Designing a nanobody against an Hpt domain

A histidine sat in the middle of this site, on a helix that presented an aspartate one turn before it and a lysine and a glutamate in the turns after it. A short loop and several hydrophobic side chains lay nearby. The target was an Hpt domain-containing protein from Hydrogenophaga, and the binder was a nanobody (VHH). All structures and binding effects described here came from calculation rather than experiment.

Target sequence: MFDPSKLELLIGPAPDAQRHVLEKLVEELRAALPAMQQACQENQWQVVQNYAHKYRGTSAVVGASSCAEVLGLLEHAIIVSETQPVPQLLASLNEAIANFEHAVIVHLQTLGALNERPDNH

Starting nanobody: QVQLVQSGGGLVQAGGSLRLSCAASVRGFSDWVYGWYRQAPGKQRELVADISPSGRTNYADSGKGRFTISRDNAKNTVYLQMNRLKPEDTAVYYCHAVLLVGGLTNAWGQGTQVTVSS

In silico complex, binder last:
């Protein structure tokens, strides 16, 4: 799903660095999904493949493993010209993104330990 | 390409001050998250401070109140001001830069030795 230890090994434990990377990836995946869905509806398979290739790599490096897996299946389906499953794969991607975002929220709460419970109330 | 070149450091007496510099050859300098880490002999590398694109800072307890991270967007340079130095601050200090735009980029500076004598 999401392995926070891989991200920490790659970029270190800095809370602002981890927050930046994780929040930006969630934001970019959420923007990419409707663009891929529209491209799929218009049979623009190269567009779907370009998004899948780009975010498969980034998702894998960050530790968003379920997102990377589904994006890999999307890319493969288009490369082999077997695009019938692409709409279902995009639905699976939507689920993977939601699960990743939830895991990010939980993880960022634990990172707040360095600055947790600022008494703002 | 991303390149972080550090300067500053050296030998200083306890109670003294040093300013470390990290010149970043990056596109969009102000969009990156920057940090300083240190590694003392026999210890793991540890975070010292970081600074977000909005200017929010975070400090490890070991240097809180004595160390200040800052950046100068005109000079594409990140600083660590270290005051009231103690012998336990002796370490190699590393600057670090992180950005995600499509892909993830992170880079480390070459390290600079800080030695605090009693």
């Amino acid at each position: 799903m999401f392995d926070p230890s891989k991200l920490e090994l790659l970029i270190g434990p800095a809370p602002d660095a981890q927050r930046h990377v994780l929040e930006k990836l969630v934001e970019e995946l959420r923007a990419a999904l409707p663009a891929m869905q529209q491209a799929c509806q218009e049979n623009q398979w190269q567009v779907v493949q370009n998004y899948a290739h780009k975010y498969r790599g980034t998702s894998a490096v960050v530790g968003a493993s379920s997102c990377a897996e589904v994006l890999g299946l999307l890319e493969h389906a288009i490369i082999v010209s077997e695009t019938q499953p692409v709409p279902q794969l995009l639905a699976s991607l939507n689920e993977a993104i939601a699960n990743f975002e939830h895991a990010v929220i939980v993880h960022l709460q634990t990172l707040g330990a360095l600055n947790e419970r600022p008494d703002n109330h | 390409q991303v390149q972080l070149v550090q300067s500053g450091g050296g030998l200083v007496q306890a109670g003294g001050s040093l300013r470390l510099s990290c010149a970043a050859s990056v596109r969009g300098f102000s969009d990156w998250v920057y940090g300083w880490y240190r590694q003392a002999p026999g210890k793991q590398r540890e975070l010292v401070a970081d600074i977000s694109p909005s200017g929010r800072t975070n400090y490890a307890d070991s240097g809180k109140g004595r160390f200040t991270i800052s950046r100068d967007n005109a000079k594409n340079t990140v600083y660590l001001q270290m005051n009231r130095l103690k012998p336990e601050d002796t370490a190699v200090y590393y600057c670090h830069a992180v950005l995600l735009v499509g892909g993830l980029t992170n880079a480390w500076g070459q390290g600079t030795q800080v030695t605090v004598s009693s």

Numbering runs sequentially along each chain and follows no antibody scheme. Every substitution was made in the nanobody, on the parent sequence, meaning the best design up to that point. At the start, CDR3 lay against the target's Leu10, Ile11 and the helix from His20 to Glu28. CDR2 met the target's Asp16, while the framework residues Tyr37 and Leu47 rested on its loop at Pro13 and Ala14.

Trial 1. P53Y replaced a CDR2 proline that grazed the target's His20, and G102M replaced a CDR3 glycine whose backbone hydrogen-bonded to the target's Glu28 and Thr58. With this pair, predicted binding came out far weaker than for the parent sequence. No reliable pose emerged. Glycine and proline both shape loops, so either substitution could have distorted one.

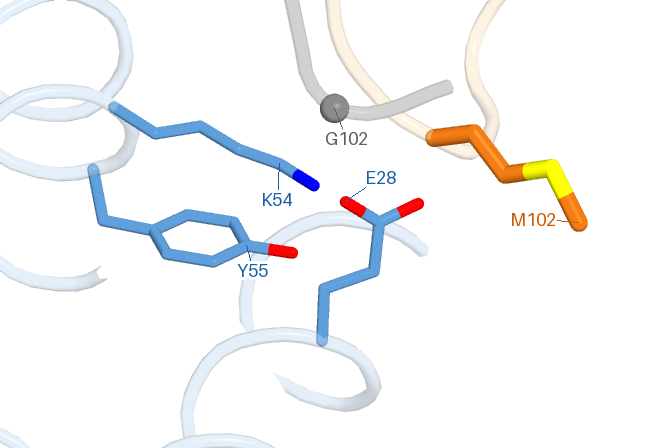
G102M laid onto the parent's pose near target Glu28, Lys54 and Tyr55, with the old side chain gray, the new one orange and target residues blue. The close-ups each come from a single predicted structure, whose polar contacts are dashed; the text counts only contacts that most of the models share.

Trial 2. D50K reversed the charge of a CDR2 aspartate that packed against the target's Ala14 and Asp16 and hydrogen-bonded to the Asp16 backbone. L99N changed a CDR3 leucine that brushed the target's His20. Checked in silico, the pair looked like a major downgrade, and the binder could not be placed with confidence. Lysine might seem a natural partner for Asp16, but it cannot accept a backbone hydrogen bond as aspartate can.

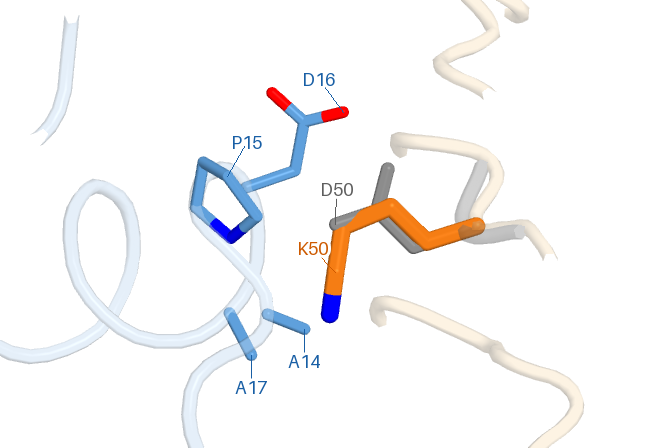
D50K laid onto the parent's pose beside target Ala14, Pro15, Asp16 and Ala17.

Trial 3. D31E lengthened a CDR1 residue at the fringe of the target's His20, while D50Y put a ring in place of the aspartate facing the target's Ala14 and Asp16. The variant was predicted to be much less able to bind. Its position on the target was uncertain. Tyrosine may have been too bulky so close to the target's backbone, though D31E could have contributed.

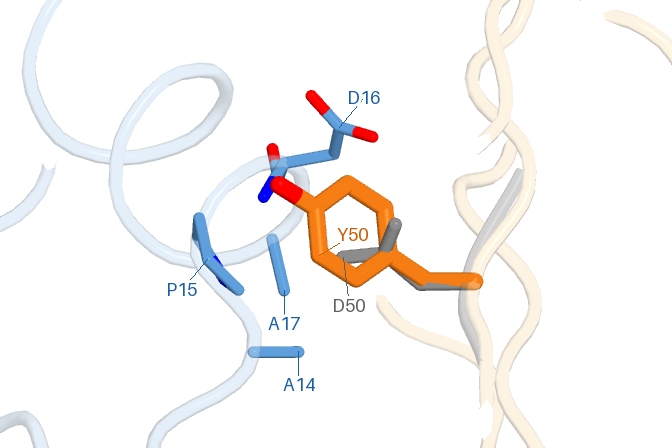
D50Y laid onto the parent's pose beside target Ala14 through Ala17.

Trial 4. V33K altered a CDR1 valine nestled against the target's Asp16, Ala17 and His20, and G103L altered a CDR3 glycine just within reach of the target's Thr58. Modelled engagement faded sharply, leaving no trustworthy pose. A long, charged lysine may not have fitted the valine's space, or leucine may have strained the CDR3 turn.

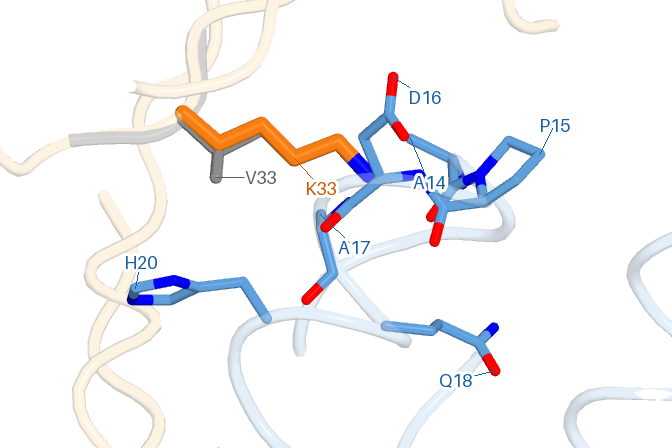
V33K laid onto the parent's pose near target Asp16, Ala17 and His20.

Trial 5. G102R replaced the glycine bonded to the target's Glu28 and Thr58, and L104H replaced a CDR3 leucine packed against the target's Leu10, Ile11 and Val21. Computed binding came out far weaker than the parent's. There was no dependable pose to inspect. Histidine is a polar match for such a greasy patch, and arginine may have crowded the loop tip.

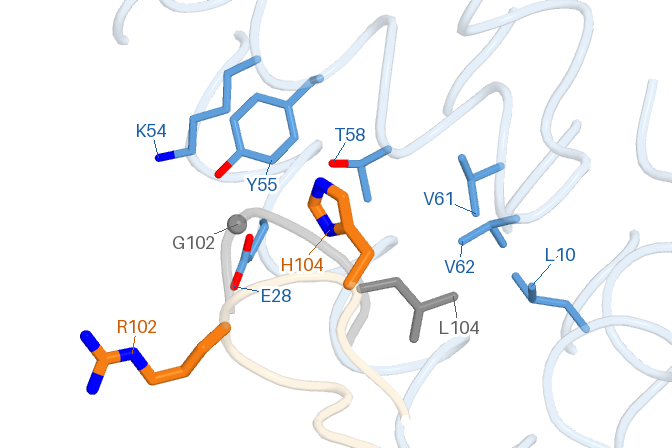
L104H and G102R laid onto the parent's pose near target Leu10, Glu28, Thr58 and Val62.

Trial 6. L100G removed a CDR3 side chain that lay across the target's Val21, Lys24, Leu25 and Thr58, at a position whose backbone bonded to His20. G102D put an acid at the glycine beside the target's Glu28. In silico, this looked like a steep downgrade, with no settled binding mode. Lost hydrophobic packing and repulsion from Glu28 were both plausible causes.

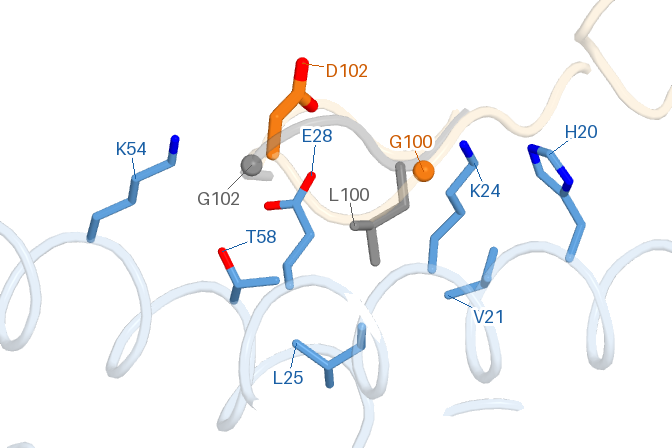
L100G and G102D with target His20, Val21, Lys24, Leu25, Glu28 and Thr58.

Trial 7. V33W enlarged the valine against the target's Asp16, Ala17 and His20, and T57Y changed a CDR2 threonine that skimmed Asp16. The variant was expected to be far less able to bind. The binder shifted: Trp33 reached the target's His20, Lys24 and Glu28, Tyr57 found no stable partner, and framework packing on the target's Pro13 and Ala14 was lost. The large ring probably pushed the nanobody out of register.

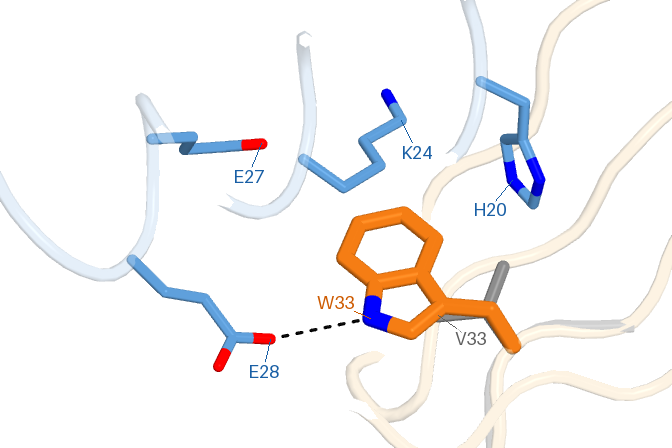
V33W near target His20, Lys24, Glu27 and Glu28, with the old binder laid onto the new pose.

Trial 8. L100I rearranged the leucine lying over the target's Val21 and Leu25, and N106S shortened a CDR3 asparagine that touched the target's Ile11. Predicted engagement fell away steeply, and no convincing pose remained. Isoleucine branches next to the backbone, which may have hindered the bond to the target's His20, but the smaller serine could also have cost packing.

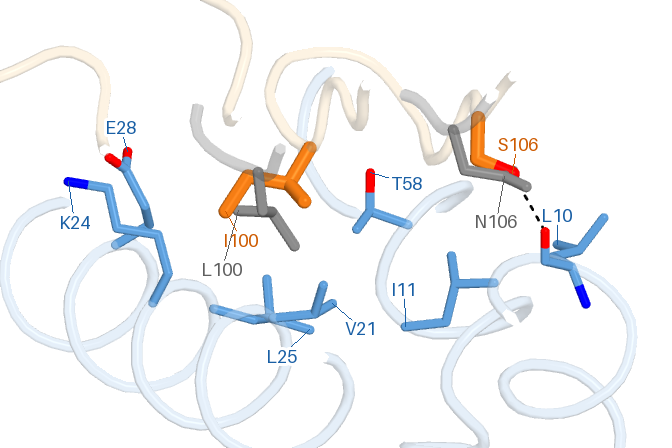
L100I and N106S with target Leu10, Ile11, Val21, Lys24 and Leu25.

Trial 9. L99F and L100Y made two neighboring leucines aromatic, the first at the edge of the target's His20 and the second bonded to it through the backbone. Predicted binding came out weaker than the parent's. Phe99 stayed peripheral. Tyr100 kept the packing and hydrogen-bonded to the target's Glu28, but lost the His20 bond. The binder's Arg56 also lost its salt bridge to the target's Asp16, and Gly102 its bond to the target's Thr58. Accommodating the hydroxyl may have displaced the loop.

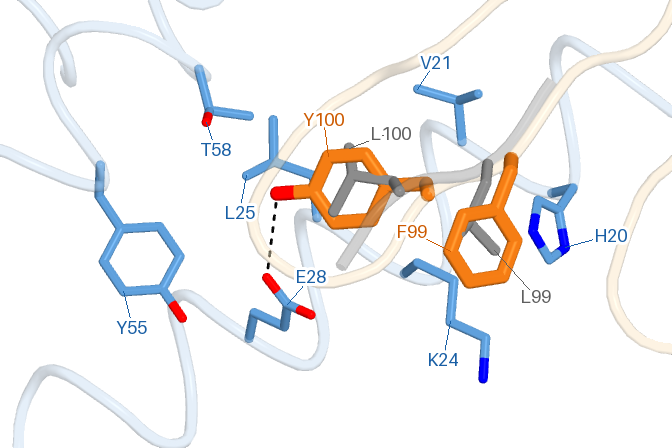
L100Y and L99F with target His20, Val21, Lys24, Leu25 and Glu28.

Trial 10. L100F changed the leucine spanning the target's Val21, Lys24, Leu25 and Thr58, and N106Q lengthened the asparagine beside the target's Ile11. Checked computationally, the pair looked like an upgrade, and it became the parent sequence. Phe100 kept the backbone bond to the target's His20 and extended its packing to Glu28. Gln106 reached the target's Leu10 backbone with a hydrogen bond, and the binder's Asn58 gained one to the target's Asp16. These gains apparently outweighed the loss of Gly102's bond to the target's Thr58 and Leu104's contact with Val21.

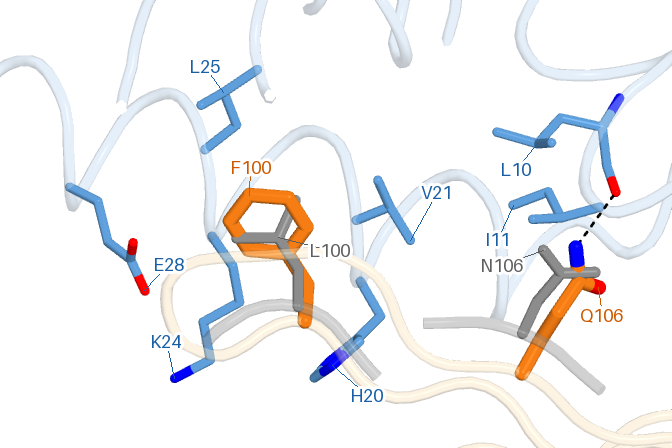
L100F and N106Q with target Leu10, Ile11, His20, Val21, Lys24, Leu25 and Glu28.

Trial 11. F100L restored leucine where phenylalanine covered the target's helix from Val21 to Glu28, and V101S changed a CDR3 valine that grazed Glu28. The variant was predicted to be about as able to bind, and the parent was kept. Leu100 gave up the Glu28 packing, the two CDR3 contacts lost in trial 10 returned, and the binder's Tyr37 lost its bond to the target's Ala14. Ser101 remained marginal. This hinted that Gln106 mattered in the earlier gain, although V101S clouded the comparison.

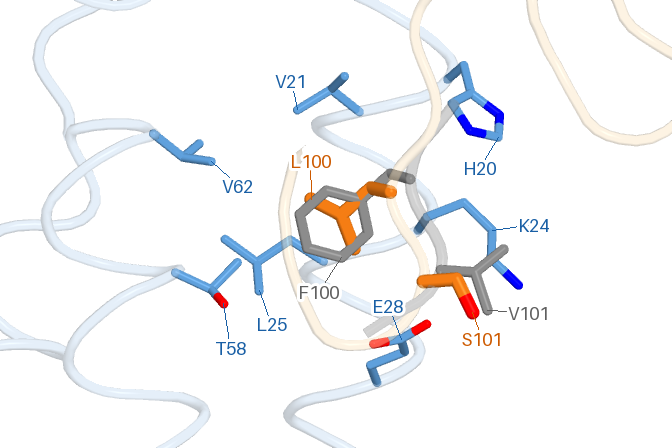
F100L and V101S with target His20, Val21, Lys24, Leu25, Glu28 and Thr58.

Trial 12. F100I replaced the ring over the target's Val21 and Leu25, and G103D added a charge at the glycine near the target's Thr58. Computed engagement faded drastically, and the pose became unreliable. Isoleucine at position 100 had now accompanied this result with different partners, which strengthened the suspicion about its branching without clearing G103D.

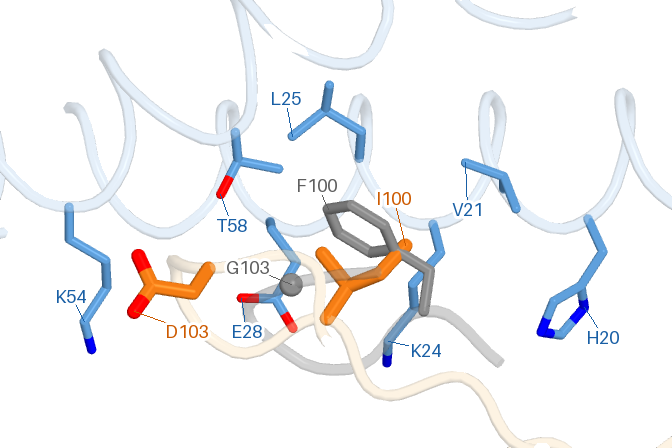
F100I and G103D with target His20, Val21, Leu25, Glu28 and Thr58.

Trial 13. D50N neutralized the aspartate bonded to the target's Asp16 backbone, and T57N changed the threonine lightly touching the target's Asp16 and Arg117. Modelled binding came out weaker than the parent's. Asn50 kept the backbone bond and added another bond to Asp16, while Asn57 stayed peripheral. The binder's Tyr37 lost its bond to the target's Ala14, but so it had in trial 11 at no apparent cost. The contacts did not explain the decline.

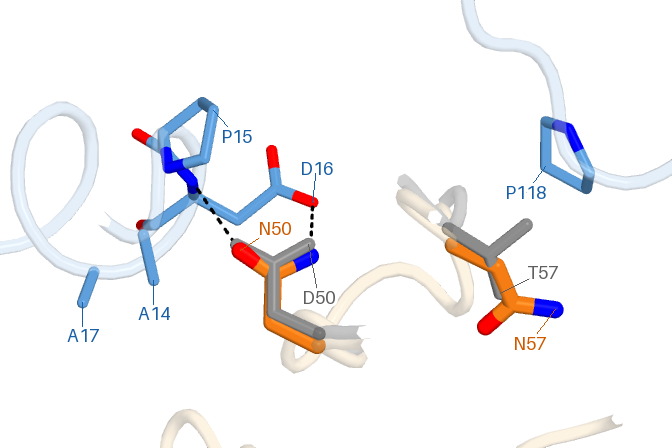
D50N and T57N with target Ala14, Pro15, Asp16 and Pro118.

Trial 14. D50W placed a large ring at the same aspartate by the target's Ala14 and Asp16, and L99Q changed the leucine bordering His20. In silico, the pair looked like a severe downgrade. Trp50 packed on the target's Ala14, Pro15 and Asp16 and hydrogen-bonded to Asp16, but the bond to its backbone was gone, as was Tyr37's bond to Ala14. Gln99 made little contact. Extra bulk seemed a poor replacement for aspartate's compact fit.

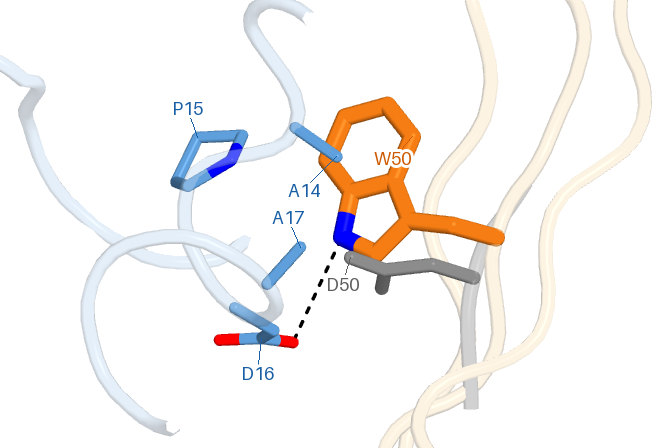
D50W with target Ala14, Pro15, Asp16 and Ala17.

Trial 15. S52G removed a CDR2 side chain resting on the target's Asp16, and F100R replaced the ring over the target's Val21 and Leu25. The variant was predicted to be much less able to bind, and no clear pose was found. Arginine would bring charge onto a hydrophobic patch beside the target's Lys24, while glycine may have loosened CDR2.

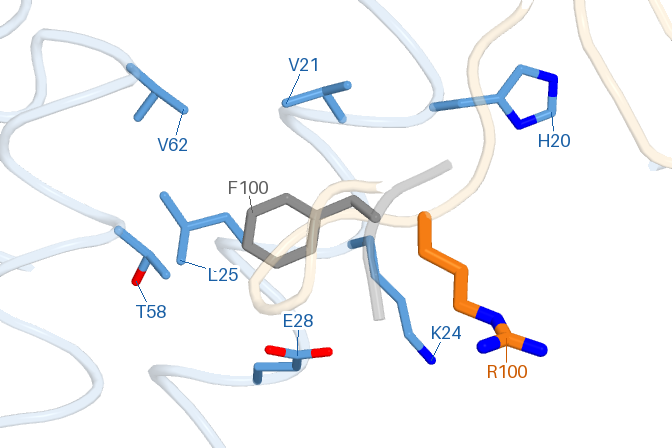
F100R with target Val21, Lys24, Leu25 and Glu28.

Trial 16. S52T added a methyl group to the serine against the target's Asp16, and L104W enlarged the leucine on the target's Leu10 and Ile11. Predicted engagement dropped markedly. Thr52 kept its contact. Trp104 left the target's Ile11 and spread over Leu7, Leu10, Val21, Val61 and Val62, while the binder's Tyr37 lost its hold on Pro13 and Ala14. The ring may have found new surface by levering the framework away.

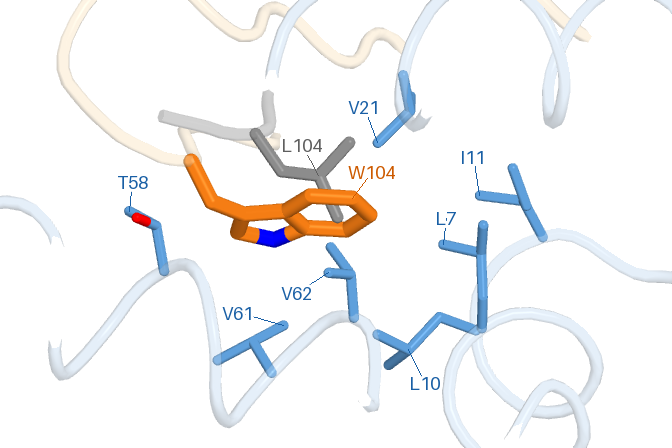
L104W with target Leu7, Leu10, Ile11, Val21, Val61 and Val62.

Trial 17. R56S removed a CDR2 positive charge lying near the target's Arg19, and L99W enlarged the leucine at the rim of His20. Computed binding came out weaker than the parent's. Ser56 only brushed the target's Asp16, and Trp99 gained nothing. The binder's Tyr37 and Gln106 lost contacts with the target's Ala14 and Ile11, respectively. Arginine may have offered useful attraction to Asp16, though the cause remained unclear.

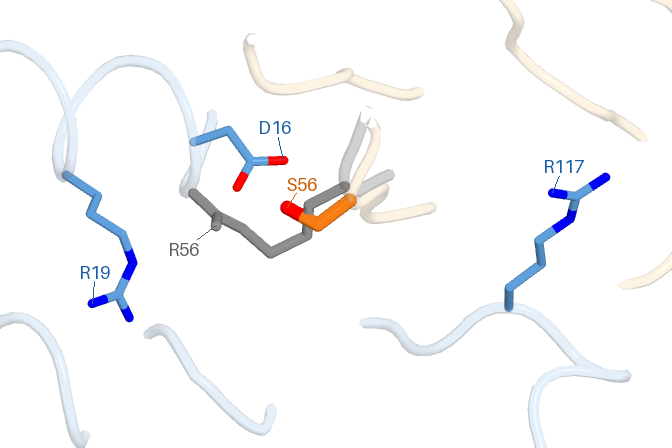
R56S with target Asp16, Arg19 and Arg117.

Trial 18. V33Y enlarged the valine on the target's Asp16, Ala17 and His20, and S52D made the serine touching Asp16 acidic. Checked by computation, this looked like a large downgrade. Tyr33 kept the same partners and CDR3 gained some packing, but Asp52 sat near the like-charged Asp16, and the binder's Asp50 lost its packing and backbone bond there. Repulsion, crowding or both probably disturbed that anchor.

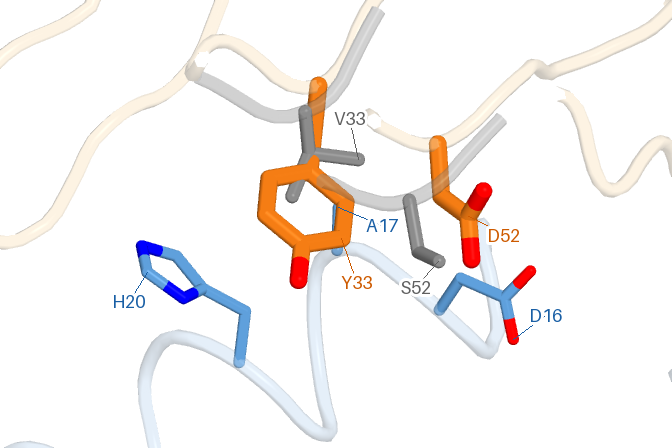
V33Y and S52D with target Asp16, Ala17 and His20.

Trial 19. Y34F removed a hydroxyl in CDR1, and P53E replaced the CDR2 proline with an acid. Neither old residue had a steady contact with the target in the parent. The variant was predicted to be better able to bind, and both substitutions were kept. Phe34 still made no stable contact, while Glu53 hydrogen-bonded to the target's His20. That bond was the likeliest explanation, although an indirect effect of Phe34 could not be excluded.

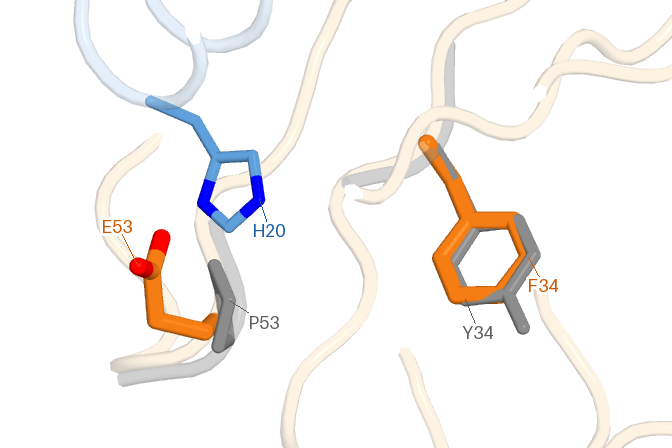
P53E and Y34F with target His20.

The best design overall came from trial 19 and carried Y34F, P53E, L100F and N106Q. Its modelled interface was confident, and its predicted binding was far better than that of the starting nanobody.

Final nanobody: QVQLVQSGGGLVQAGGSLRLSCAASVRGFSDWVFGWYRQAPGKQRELVADISESGRTNYADSGKGRFTISRDNAKNTVYLQMNRLKPEDTAVYYCHAVLFVGGLTQAWGQGTQVTVSS

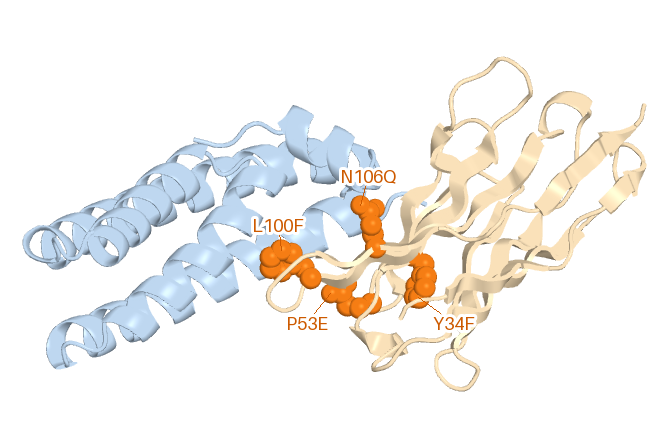
The final complex, with the target pale blue, the binder pale orange and the side chains that differ from the start as orange spheres.

Because substitutions came in pairs, the preferences at individual positions remained inferences. In CDR3, the predictions favored phenylalanine or leucine at position 100, covering the target's Val21 and Leu25 while the backbone bonded to His20. They also favored leucine at 104 against the target's Leu10 and Ile11, glutamine at 106 to reach the Leu10 backbone, and glycines at 102 and 103.

Across the rest of the interface, they favored a compact valine at 33, aspartate at 50 and serine at 52 around the target's Asp16 and Ala17, with the framework's Tyr37 and Leu47 seated on the target's loop. A hydrogen-bond acceptor such as glutamate at 53 appeared to suit the target's His20.

The predictions argued against large side chains at 33, 50 and 104, an acid at 52, and isoleucine, glycine or arginine at 100. Overall, they favored close-fitting hydrophobic residues and polar groups just long enough to reach a partner without shifting the nanobody.